# Antibody Fv substitutions against a Caballeronia PAS/PAC sensor hybrid histidine kinase

Target sequence: MVRVLVVDDEPAIADSLSIILKDAGYEVASAADGRSALAMATEWRPDIILSDLTMPRMGGEELLRRLKRTHALAHVPMIAMSALAPRAGLGFAGFLQKPFSILAMLKLIKKTAS

Starting Fv, numbered sequentially along each chain: VH: QVQLQESGPGLVKPSETLSLTCTVSGGSIFYYYLSWVRQPPGKGLEWIGYILGSVLTNYNPSLKSRLTISVDMSKSQFSLTLSSATAADTAVYYCAREGDDLPGQVFDYWGQGTLVTVSS VL: DIVMTQSPLSLPVTPGEPASISCRSSQSLLDDFGDSLLAWYLQKPGQSPQLLIYLASNRASGVPDRFSGSGSGTDFTLKISRVEAEDVGVYYCMQTLQLPYTFGQGTRLEIK

Computed backbone of the complex, before any changes:
């Protein structure tokens, strides 16, 4: 079962995405910011991270940097959720422009997991 | 206000285990890289290792075979053990934590340091 | 291991004069995000190190603006525009690009 870590500082969004992804057959955990996500990933070991870019304490770009530099987590693909596209060449596995459809999200996650 | 304080024996006999604890107050330990750094008397700084999320450790290869870093979440503490101590392990030992909003894994908070002497 | 080389190792300075400390790394500290993962610390006599500069050029909170960092890649400089008596101590550069994290040998700044 593919593990998806959902990272968003808005609880209503994280809960909604978690329900949708669980209904789609994924195992899901959530974190409210990049620091929580990074720490949880050391234990839970997600297969994919779906993360907002703008968050308190540690945003999505810094989270990506930390993942890439943490040997045990460097292979985990990270999909960005944002109103604006992330900077090119940083190494996000994909990007979902807000507002995005559930279908677009599920397609991208399925593609990233394969 | 985040504060770090090292504690442990100041004198360790050769071949015994060097053991130190860092108590963190005024801040969280789970979400941050928690590091140990040492400084032999009159010499420079040496990074020992870190722990993240209570489980993910990385150790300086020079010490890796003898080194353990662990966390006690209930006491807000993290600890260092270095087995088979020798005179070369005599140093001031610092614990450190990264800053809340600072990129680059820099050490924003430091303990005051504690001297550990390895001598018979 | 990335070797960090500081110069000078000893820096006597007259109060009010500028000071400059060099740090060179054995390989580039530039990451994919365009940042150089280089920090500067000051260890005052009898004290723990304190962070001065992160990402080569950003001052940490509470650090006076007479301190500035510059450089990218392999060559970095810490400047003090007007040295004060409280600036005495040992200055270390440190890289966090790759494990193990490594420090320079230190530069001892002393009042002449």
């Amino acid at each position: 079962m593919v593990r998806v870590l959902v990272v968003d500082d808005e609880p209503a969004i994280a809960d909604s995405l978690s329900i949708i992804l669980k209904d789609a057959g994924y195992e899901v955990a959530s974190a409210a910011d990049g620091r929580s996500a990074l720490a949880m990933a050391t234990e839970w070991r997600p297969d994919i991270i779906l993360s907002d870019l703008t968050m308190p304490r540690m945003g999505g770009e810094e989270l990506l940097r930390r993942l890439k530099r943490t040997h045990a987590l460097a292979h985990v693909p990270m999909i960005a959720m944002s109103a604006l596209a992330p900077r090119a060449g940083l190494g996000f596995a994909g990007f979902l422009q807000k507002p995005f459809s559930i279908l677009a999200m599920l397609k991208l996650i399925k593609k990233t997991a394969s | 206000q985040v504060q770090l304080q090292e504690s442990g024996p100041g004198l360790v006999k050769p071949s015994e285990t060097l053991s130190l604890t860092c108590t963190v107050s005024g801040g969280s330990i789970f979400y941050y890289y928690l590091s140990w750094v040492r400084q032999p008397p009159g010499k420079g700084l040496e990074w020992i290792g870190y722990i993240l999320g209570s489980v993910l450790t990385n150790y300086n290869p020079s010490l890796k075979s003898r080194l353990t870093i662990s966390v006690d979440m209930s006491k807000s503490q993290f600890s260092l053990t270095l087995s088979s101590a020798t005179a070369a392990d005599t140093a001031v030992y610092y614990c450190a934590r990264e800053g809340d909003d600072l990129p680059g894994q820099v050490f924003d908070y430091w303990g005051q340091g504690t001297l550990v002497t390895v001598s018979s | 291991d990335i070797v960090m080389t500081q110069s000078p190792l000893s820096l006597p300075v007259t109060p009010g004069e500028p000071a400059s400390i060099s740090c060179r790394s054995s390989q580039s500290l530039l990451d994919d995000f365009g940042d150089s993962l280089l920090a500067w610390y000051l260890q005052k006599p009898g004290q723990s190190p304190q962070l001065l500069i992160y990402l080569a050029s950003n001052r940490a909170s509470g650090v006076p603006d007479r301190f500035s960092g510059s450089g990218s890649g392999t060559d970095f400089t810490l400047k003090i525009s007007r040295v004060e008596a409280e600036d005495v101590g040992v200055y270390y550069c440190m890289q966090t690009l790759q494990l193990p994290y490594t420090f320079g040998q230190g530069t001892r700044l002393e009042i002449k």

All structures and binding effects reported here were computed, not measured.

## 1. Light F33L and L97Q

With light F33L and L97Q, predicted binding weakened sharply relative to the starting design. Light Phe33, in CDR-L1, had packed against target Glu61, Leu64, Arg65 and Leu90, with a backbone hydrogen bond to Arg87, while light Leu97 only grazed target Arg69. The variant could not be placed reliably, so losing the broad aromatic ring was only a plausible cause.

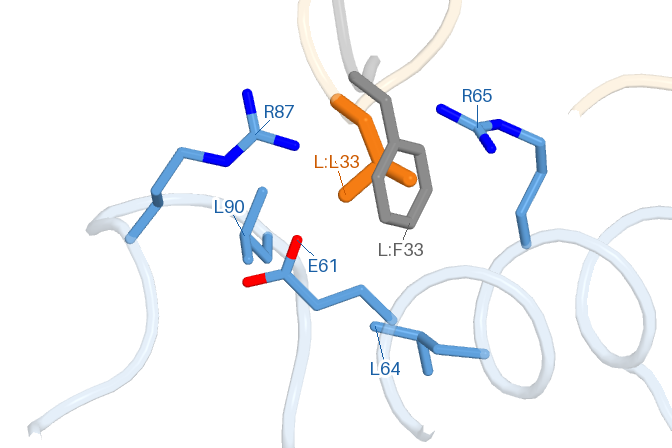
Light F33L near target Glu61, Leu64, Arg65, Arg87 and Leu90, with old side chains gray, new ones orange and target residues blue. Each close-up shows one of several predicted models, with close polar atoms joined by dashes; the text goes by what most predictions agree on, which may be fewer bonds.

## 2. Heavy Y31E and V55T

The heavy Y31E and V55T variant showed enhanced predicted binding. In CDR-H1, Glu31 kept tyrosine's packing on target Arg35, Ser36 and Ala39, and added a salt bridge to Arg57 and hydrogen bonds to Arg35 and Ser36. In CDR-H2, Thr55 largely gave up valine's packing on target Thr42 and Glu43, while heavy Ser54 gained a backbone hydrogen bond to Glu43. An acid probably suited the arginine-rich patch, and both substitutions entered the current lead.

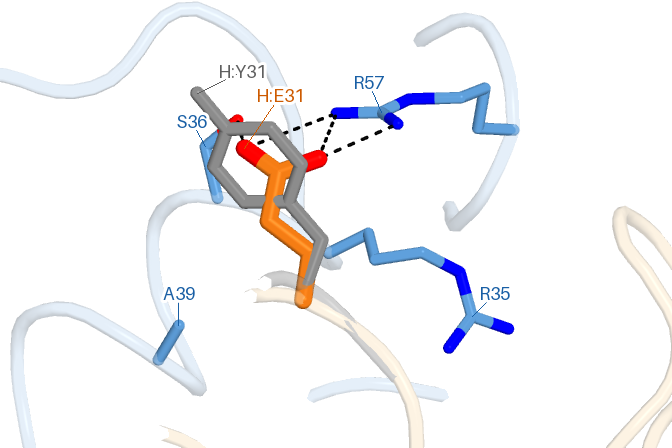
Heavy Y31E beside target Arg35, Ser36, Ala39 and Arg57.

## 3. Heavy S54D and light F33Y

In the model, heavy S54D with light F33Y appeared to leave the binder far worse at binding. Heavy Ser54 had hydrogen-bonded to target Glu43, whereas aspartate put a like charge beside it, a likely source of repulsion. Light Tyr33 lost the packing on target Leu64 but still lay against Arg65 and Leu90, and hydrogen-bonded to the backbone of Glu61 and Arg65.

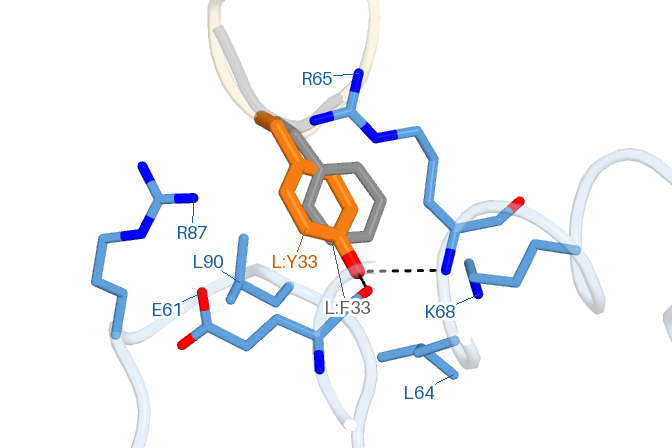
Light F33Y among target Glu61, Leu64, Arg65, Lys68, Arg87 and Leu90.

## 4. Heavy T55G, light D32N and L37F

Applied to the current lead, heavy T55G with light D32N and L37F strongly disfavored predicted binding. Light Asp32 had formed a salt bridge with target Lys68, which neutral asparagine could not reproduce. Heavy Thr55 and light Leu37 had made only glancing contacts. No dependable complex emerged, leaving the cause unresolved.

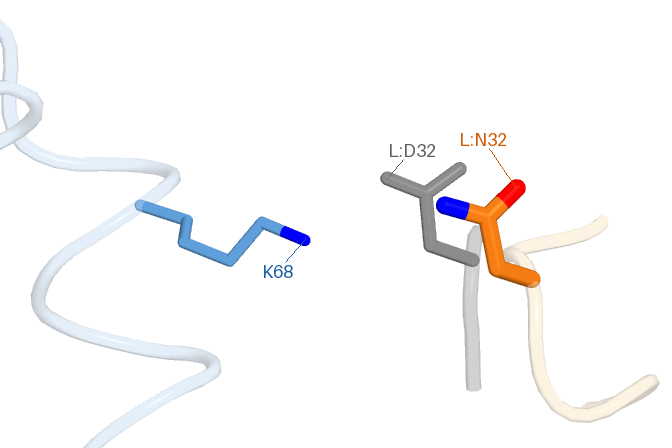
Light D32N near target Lys68, overlaid on the earlier design's pose.

## 5. Heavy Y32V and light D35Y

With heavy Y32V and light D35Y, the binder was predicted to hold the target much less firmly. Heavy Tyr32 had rested against target Arg35, which the shorter valine hardly reached. Light Tyr35 packed on target Arg65 where aspartate had formed a salt bridge. Either loss could have mattered, and a new salt bridge from heavy Asp100 to target Arg35 came with a like-charge approach by heavy Arg97.

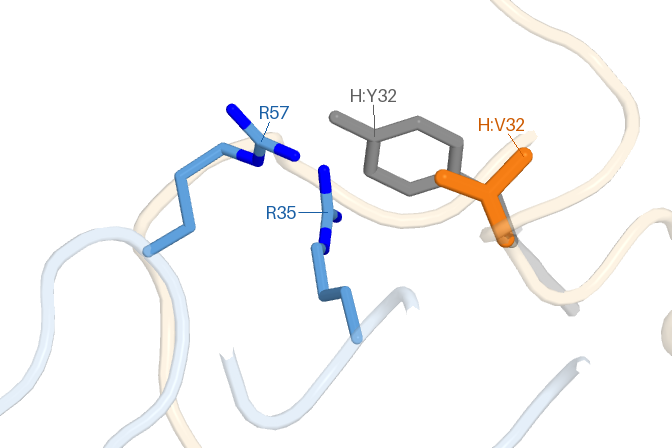
Heavy Y32V near target Arg35 and Arg57.

## 6. Heavy F30Y, E31Y and Q105D

The heavy F30Y, E31Y and Q105D variant was predicted to bind less favorably than the current lead. Tyr30 added a hydrogen bond to target Glu43, and Asp105 replaced packing on target Arg66 with salt bridges to Arg66 and Arg69. Restoring Tyr31, however, removed the salt bridge to target Arg57 and the hydrogen bond to Ser36, which may have outweighed those gains.

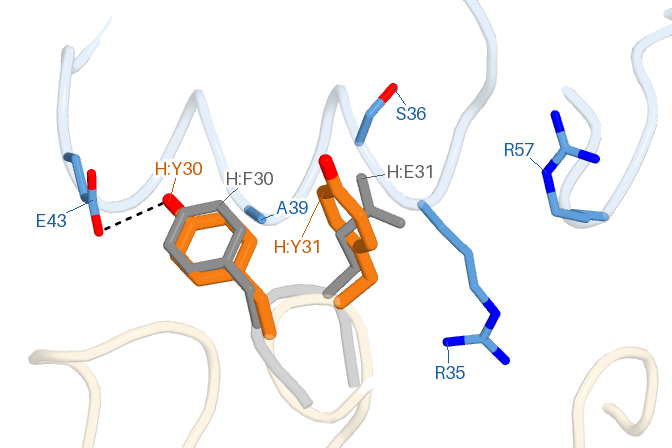
Heavy E31Y and F30Y with target Arg35, Ser36, Ala39, Glu43 and Arg57.

## 7. Heavy S54W, light D31S and F33V

For heavy S54W with light D31S and F33V, the prediction was greatly weakened binding. Tryptophan put bulk where serine had bonded to target Glu43, light Ser31 lacked the charge that had paired with target Arg65, and light Val33 offered far less packing surface than phenylalanine. Without a trustworthy binding geometry, these possible costs could not be separated.

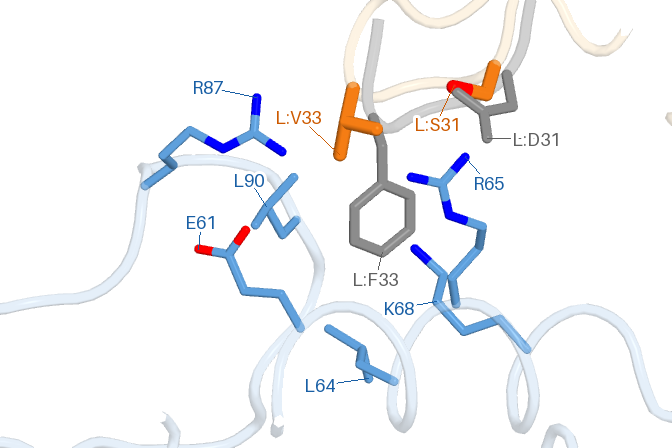
Light F33V and D31S, overlaid on the earlier design's pose, with target Glu61, Leu64, Arg65, Lys68, Arg87 and Leu90.

## 8. Heavy G53L and light L97T

The heavy G53L and light L97T variant had diminished predicted binding. Heavy Leu53 reached target Ala39, and light Thr97 gained a backbone hydrogen bond to target Arg69. Heavy Asp100 also picked up a salt bridge to target Arg35. However, heavy Phe30 came off target Ala39, heavy Leu52 left Thr42, and heavy Ser54 lost its backbone bond to Glu43. Bulk in place of glycine may have displaced its neighbors.

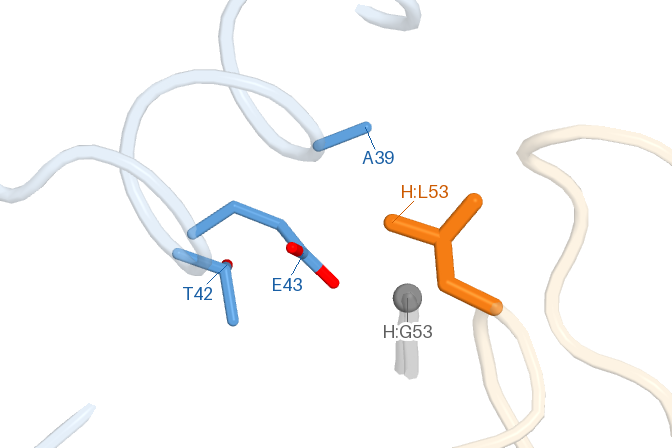
Heavy G53L beside target Ala39, Thr42 and Glu43.

## 9. Heavy F30V and light F33Y

Heavy F30V with light F33Y appeared to leave modelled binding about the same. Heavy Val30 gave up most of phenylalanine's packing on target Ala39 and Glu43. Light Tyr33 again packed on target Glu61, Arg65 and Leu90 and hydrogen-bonded to the target backbone, though it lost Leu64 and Arg87. Tyrosine thus seemed tolerable, pointing to heavy S54D as the likelier liability in variant 3.

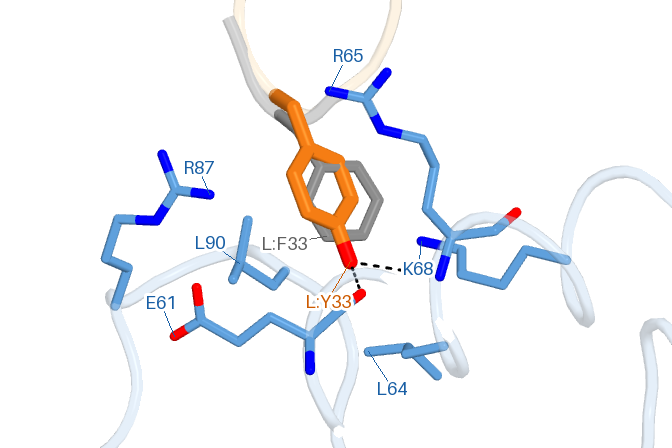
Light F33Y with target Glu61, Leu64, Arg65, Lys68, Arg87 and Leu90.

## 10. Heavy E31Q and light T96Q

Applied to the current lead, heavy E31Q with light T96Q disfavored computed binding. Heavy Gln31, similar in size to glutamate but uncharged, stayed on target Arg35 and Ala39 yet lost Ser36 and the Arg57 salt bridge. This fitted a role for the charge, although light Gln96, in CDR-L3, also lost threonine's backbone hydrogen bond to target Arg69.

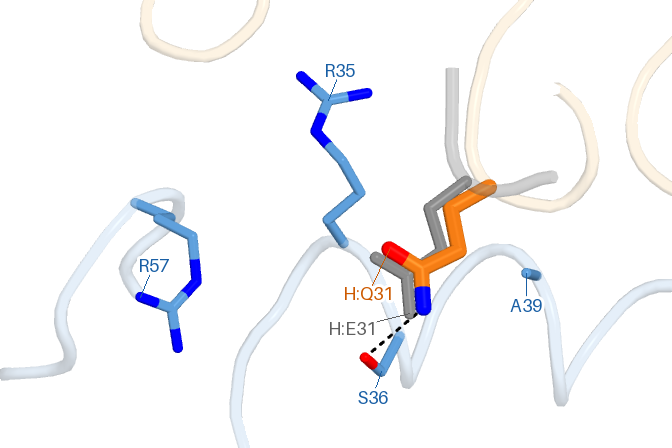
Heavy E31Q near target Arg35, Ser36, Ala39 and Arg57.

## 11. Heavy G104A and F107I

With heavy G104A and F107I, the binder was predicted to hold the target more firmly. In CDR-H3, Gly104 had only brushed the target, whereas Ala104 packed on target Arg65 and made a backbone hydrogen bond to Glu62. Heavy Gln105 and light Tyr101 gained hydrogen bonds to target Arg69. The methyl group may have steadied the loop, though position 107, with no persistent contact before or after, could have acted indirectly. Both substitutions joined the current lead.

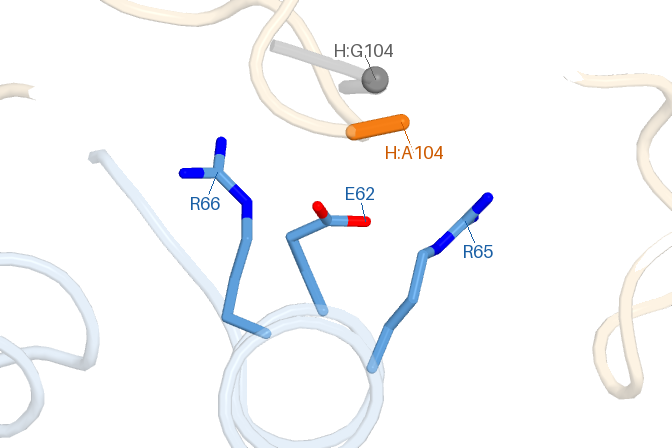
Heavy G104A beside target Glu62, Arg65 and Arg66.

## 12. Heavy Y50F, light D35A and L37H

The variant with heavy Y50F and light D35A and L37H was predicted to bind far less favorably than the current lead. Light His37 packed on target Arg69, but heavy Phe50 lost tyrosine's faint contact there and light Tyr101 lost its hydrogen bond. Light Ala35 gave up the salt bridge to target Arg65. As in variant 5, removing that acid accompanied a large drop, suggesting that the charge pair mattered.

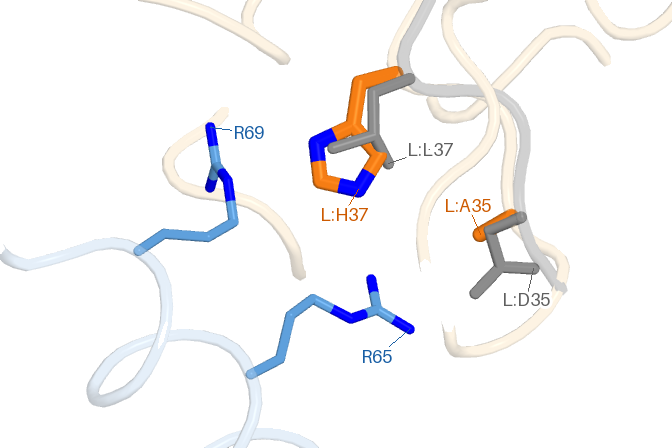
Light L37H and D35A near target Arg65 and Arg69.

## 13. Heavy S54G, light L55P and T96S

Predicted binding improved with heavy S54G and light L55P and T96S. Heavy Gly54 dropped serine's hydrogen bonds to target Glu43, so these were apparently dispensable. Light Ser96 kept the backbone bond to target Arg69, and light position 55 had no lasting contact either way. Heavy Ala104 gained packing and a backbone bond to target Arg69, while heavy Gln105 left Arg66. The contacts did not reveal which substitution helped, and all three were carried forward.

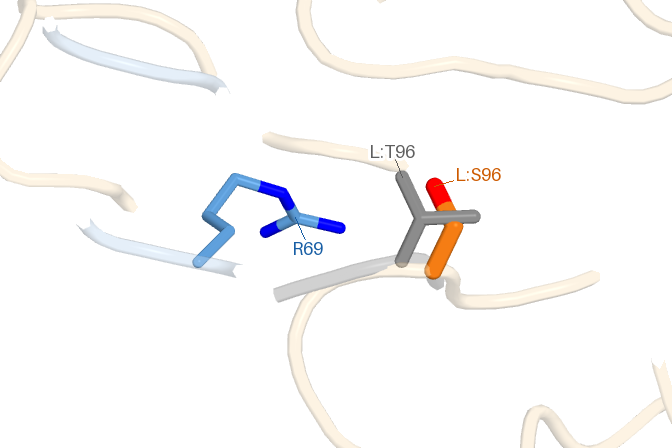
Light T96S beside target Arg69.

## 14. Light F33E and L97E

The light F33E and L97E variant showed greatly diminished predicted binding. Glu33 formed a salt bridge with target Arg87 and Glu97 one with target Arg69. However, Glu33 kept only the Arg65 packing, losing target Glu61, Leu64, Lys68 and Leu90. Heavy Ala104 and light Tyr101 also lost hydrogen bonds to target Arg69. Added charge pairs seemed a poor exchange for the ring's partly hydrophobic contact.

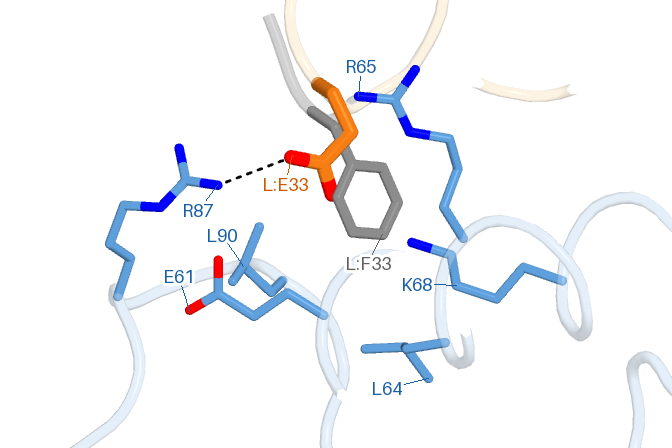
Light F33E among target Glu61, Leu64, Arg65, Lys68, Arg87 and Leu90.

## 15. Heavy E31D, E98T and D100N

In the model, heavy E31D, E98T and D100N appeared to leave the binder much worse at binding. Glu31 had reached target Arg57, Glu98 had formed salt bridges with target Arg35 and Arg66, and Asp100 had made a backbone hydrogen bond to Arg35. Shortening one acid and neutralizing two plausibly undermined this network, but the variant's placement was too uncertain to tell.

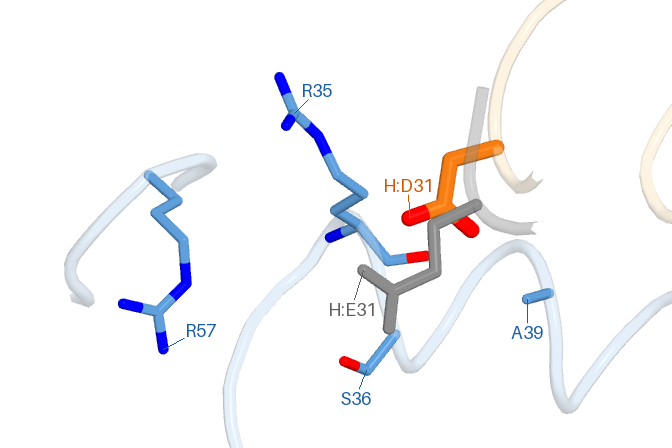
Heavy E31D near target Arg35, Ser36, Ala39 and Arg57.

## The final design and what the target favored

Variant 13 was the best overall, with a confidently modelled interface and far better predicted binding than the start. It carried heavy Y31E, S54G, V55T, G104A and F107I, and light L55P and T96S.

Final sequence: VH: QVQLQESGPGLVKPSETLSLTCTVSGGSIFEYYLSWVRQPPGKGLEWIGYILGGTLTNYNPSLKSRLTISVDMSKSQFSLTLSSATAADTAVYYCAREGDDLPAQVIDYWGQGTLVTVSS VL: DIVMTQSPLSLPVTPGEPASISCRSSQSLLDDFGDSLLAWYLQKPGQSPQLLIYPASNRASGVPDRFSGSGSGTDFTLKISRVEAEDVGVYYCMQSLQLPYTFGQGTRLEIK

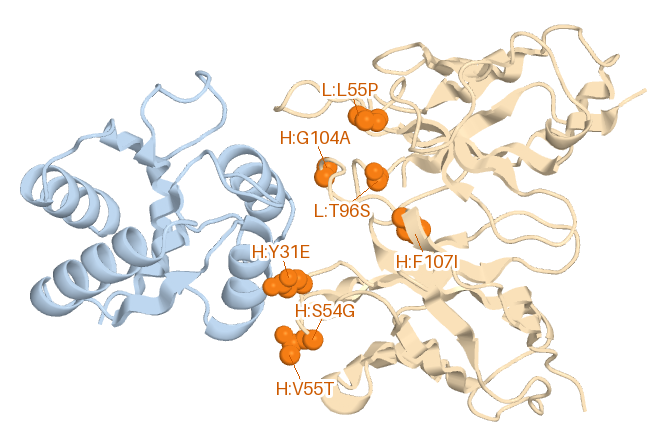
The final complex, with the target pale blue, the binder pale orange and side chains that differ from the start as orange spheres.

Because substitutions always came in groups, preferences at single positions remained inferences. The predictions favored acids facing the target's arginines: heavy Glu31 for Arg57, heavy Glu98 for Arg35 and Arg66, and light Asp31 and Asp35 for Arg65. They also favored aromatic rings at light position 33, against target Leu64, Arg65 and Leu90, and at heavy position 32, against target Arg35.

In the models, small residues suited heavy positions 53, 54 and 104 and light position 96, the last two offering backbone hydrogen bonds to target Arg69. Heavy Leu52 and Leu56 supplied nonpolar packing around target Thr42, and heavy Tyr33 hydrogen-bonded to target Thr70, though none of these three was varied.

The predictions argued against neutralizing the arginine-facing acids, putting an acid beside target Glu43, adding bulk at heavy positions 53 and 54, or trading the ring at light position 33 for a smaller or charged side chain.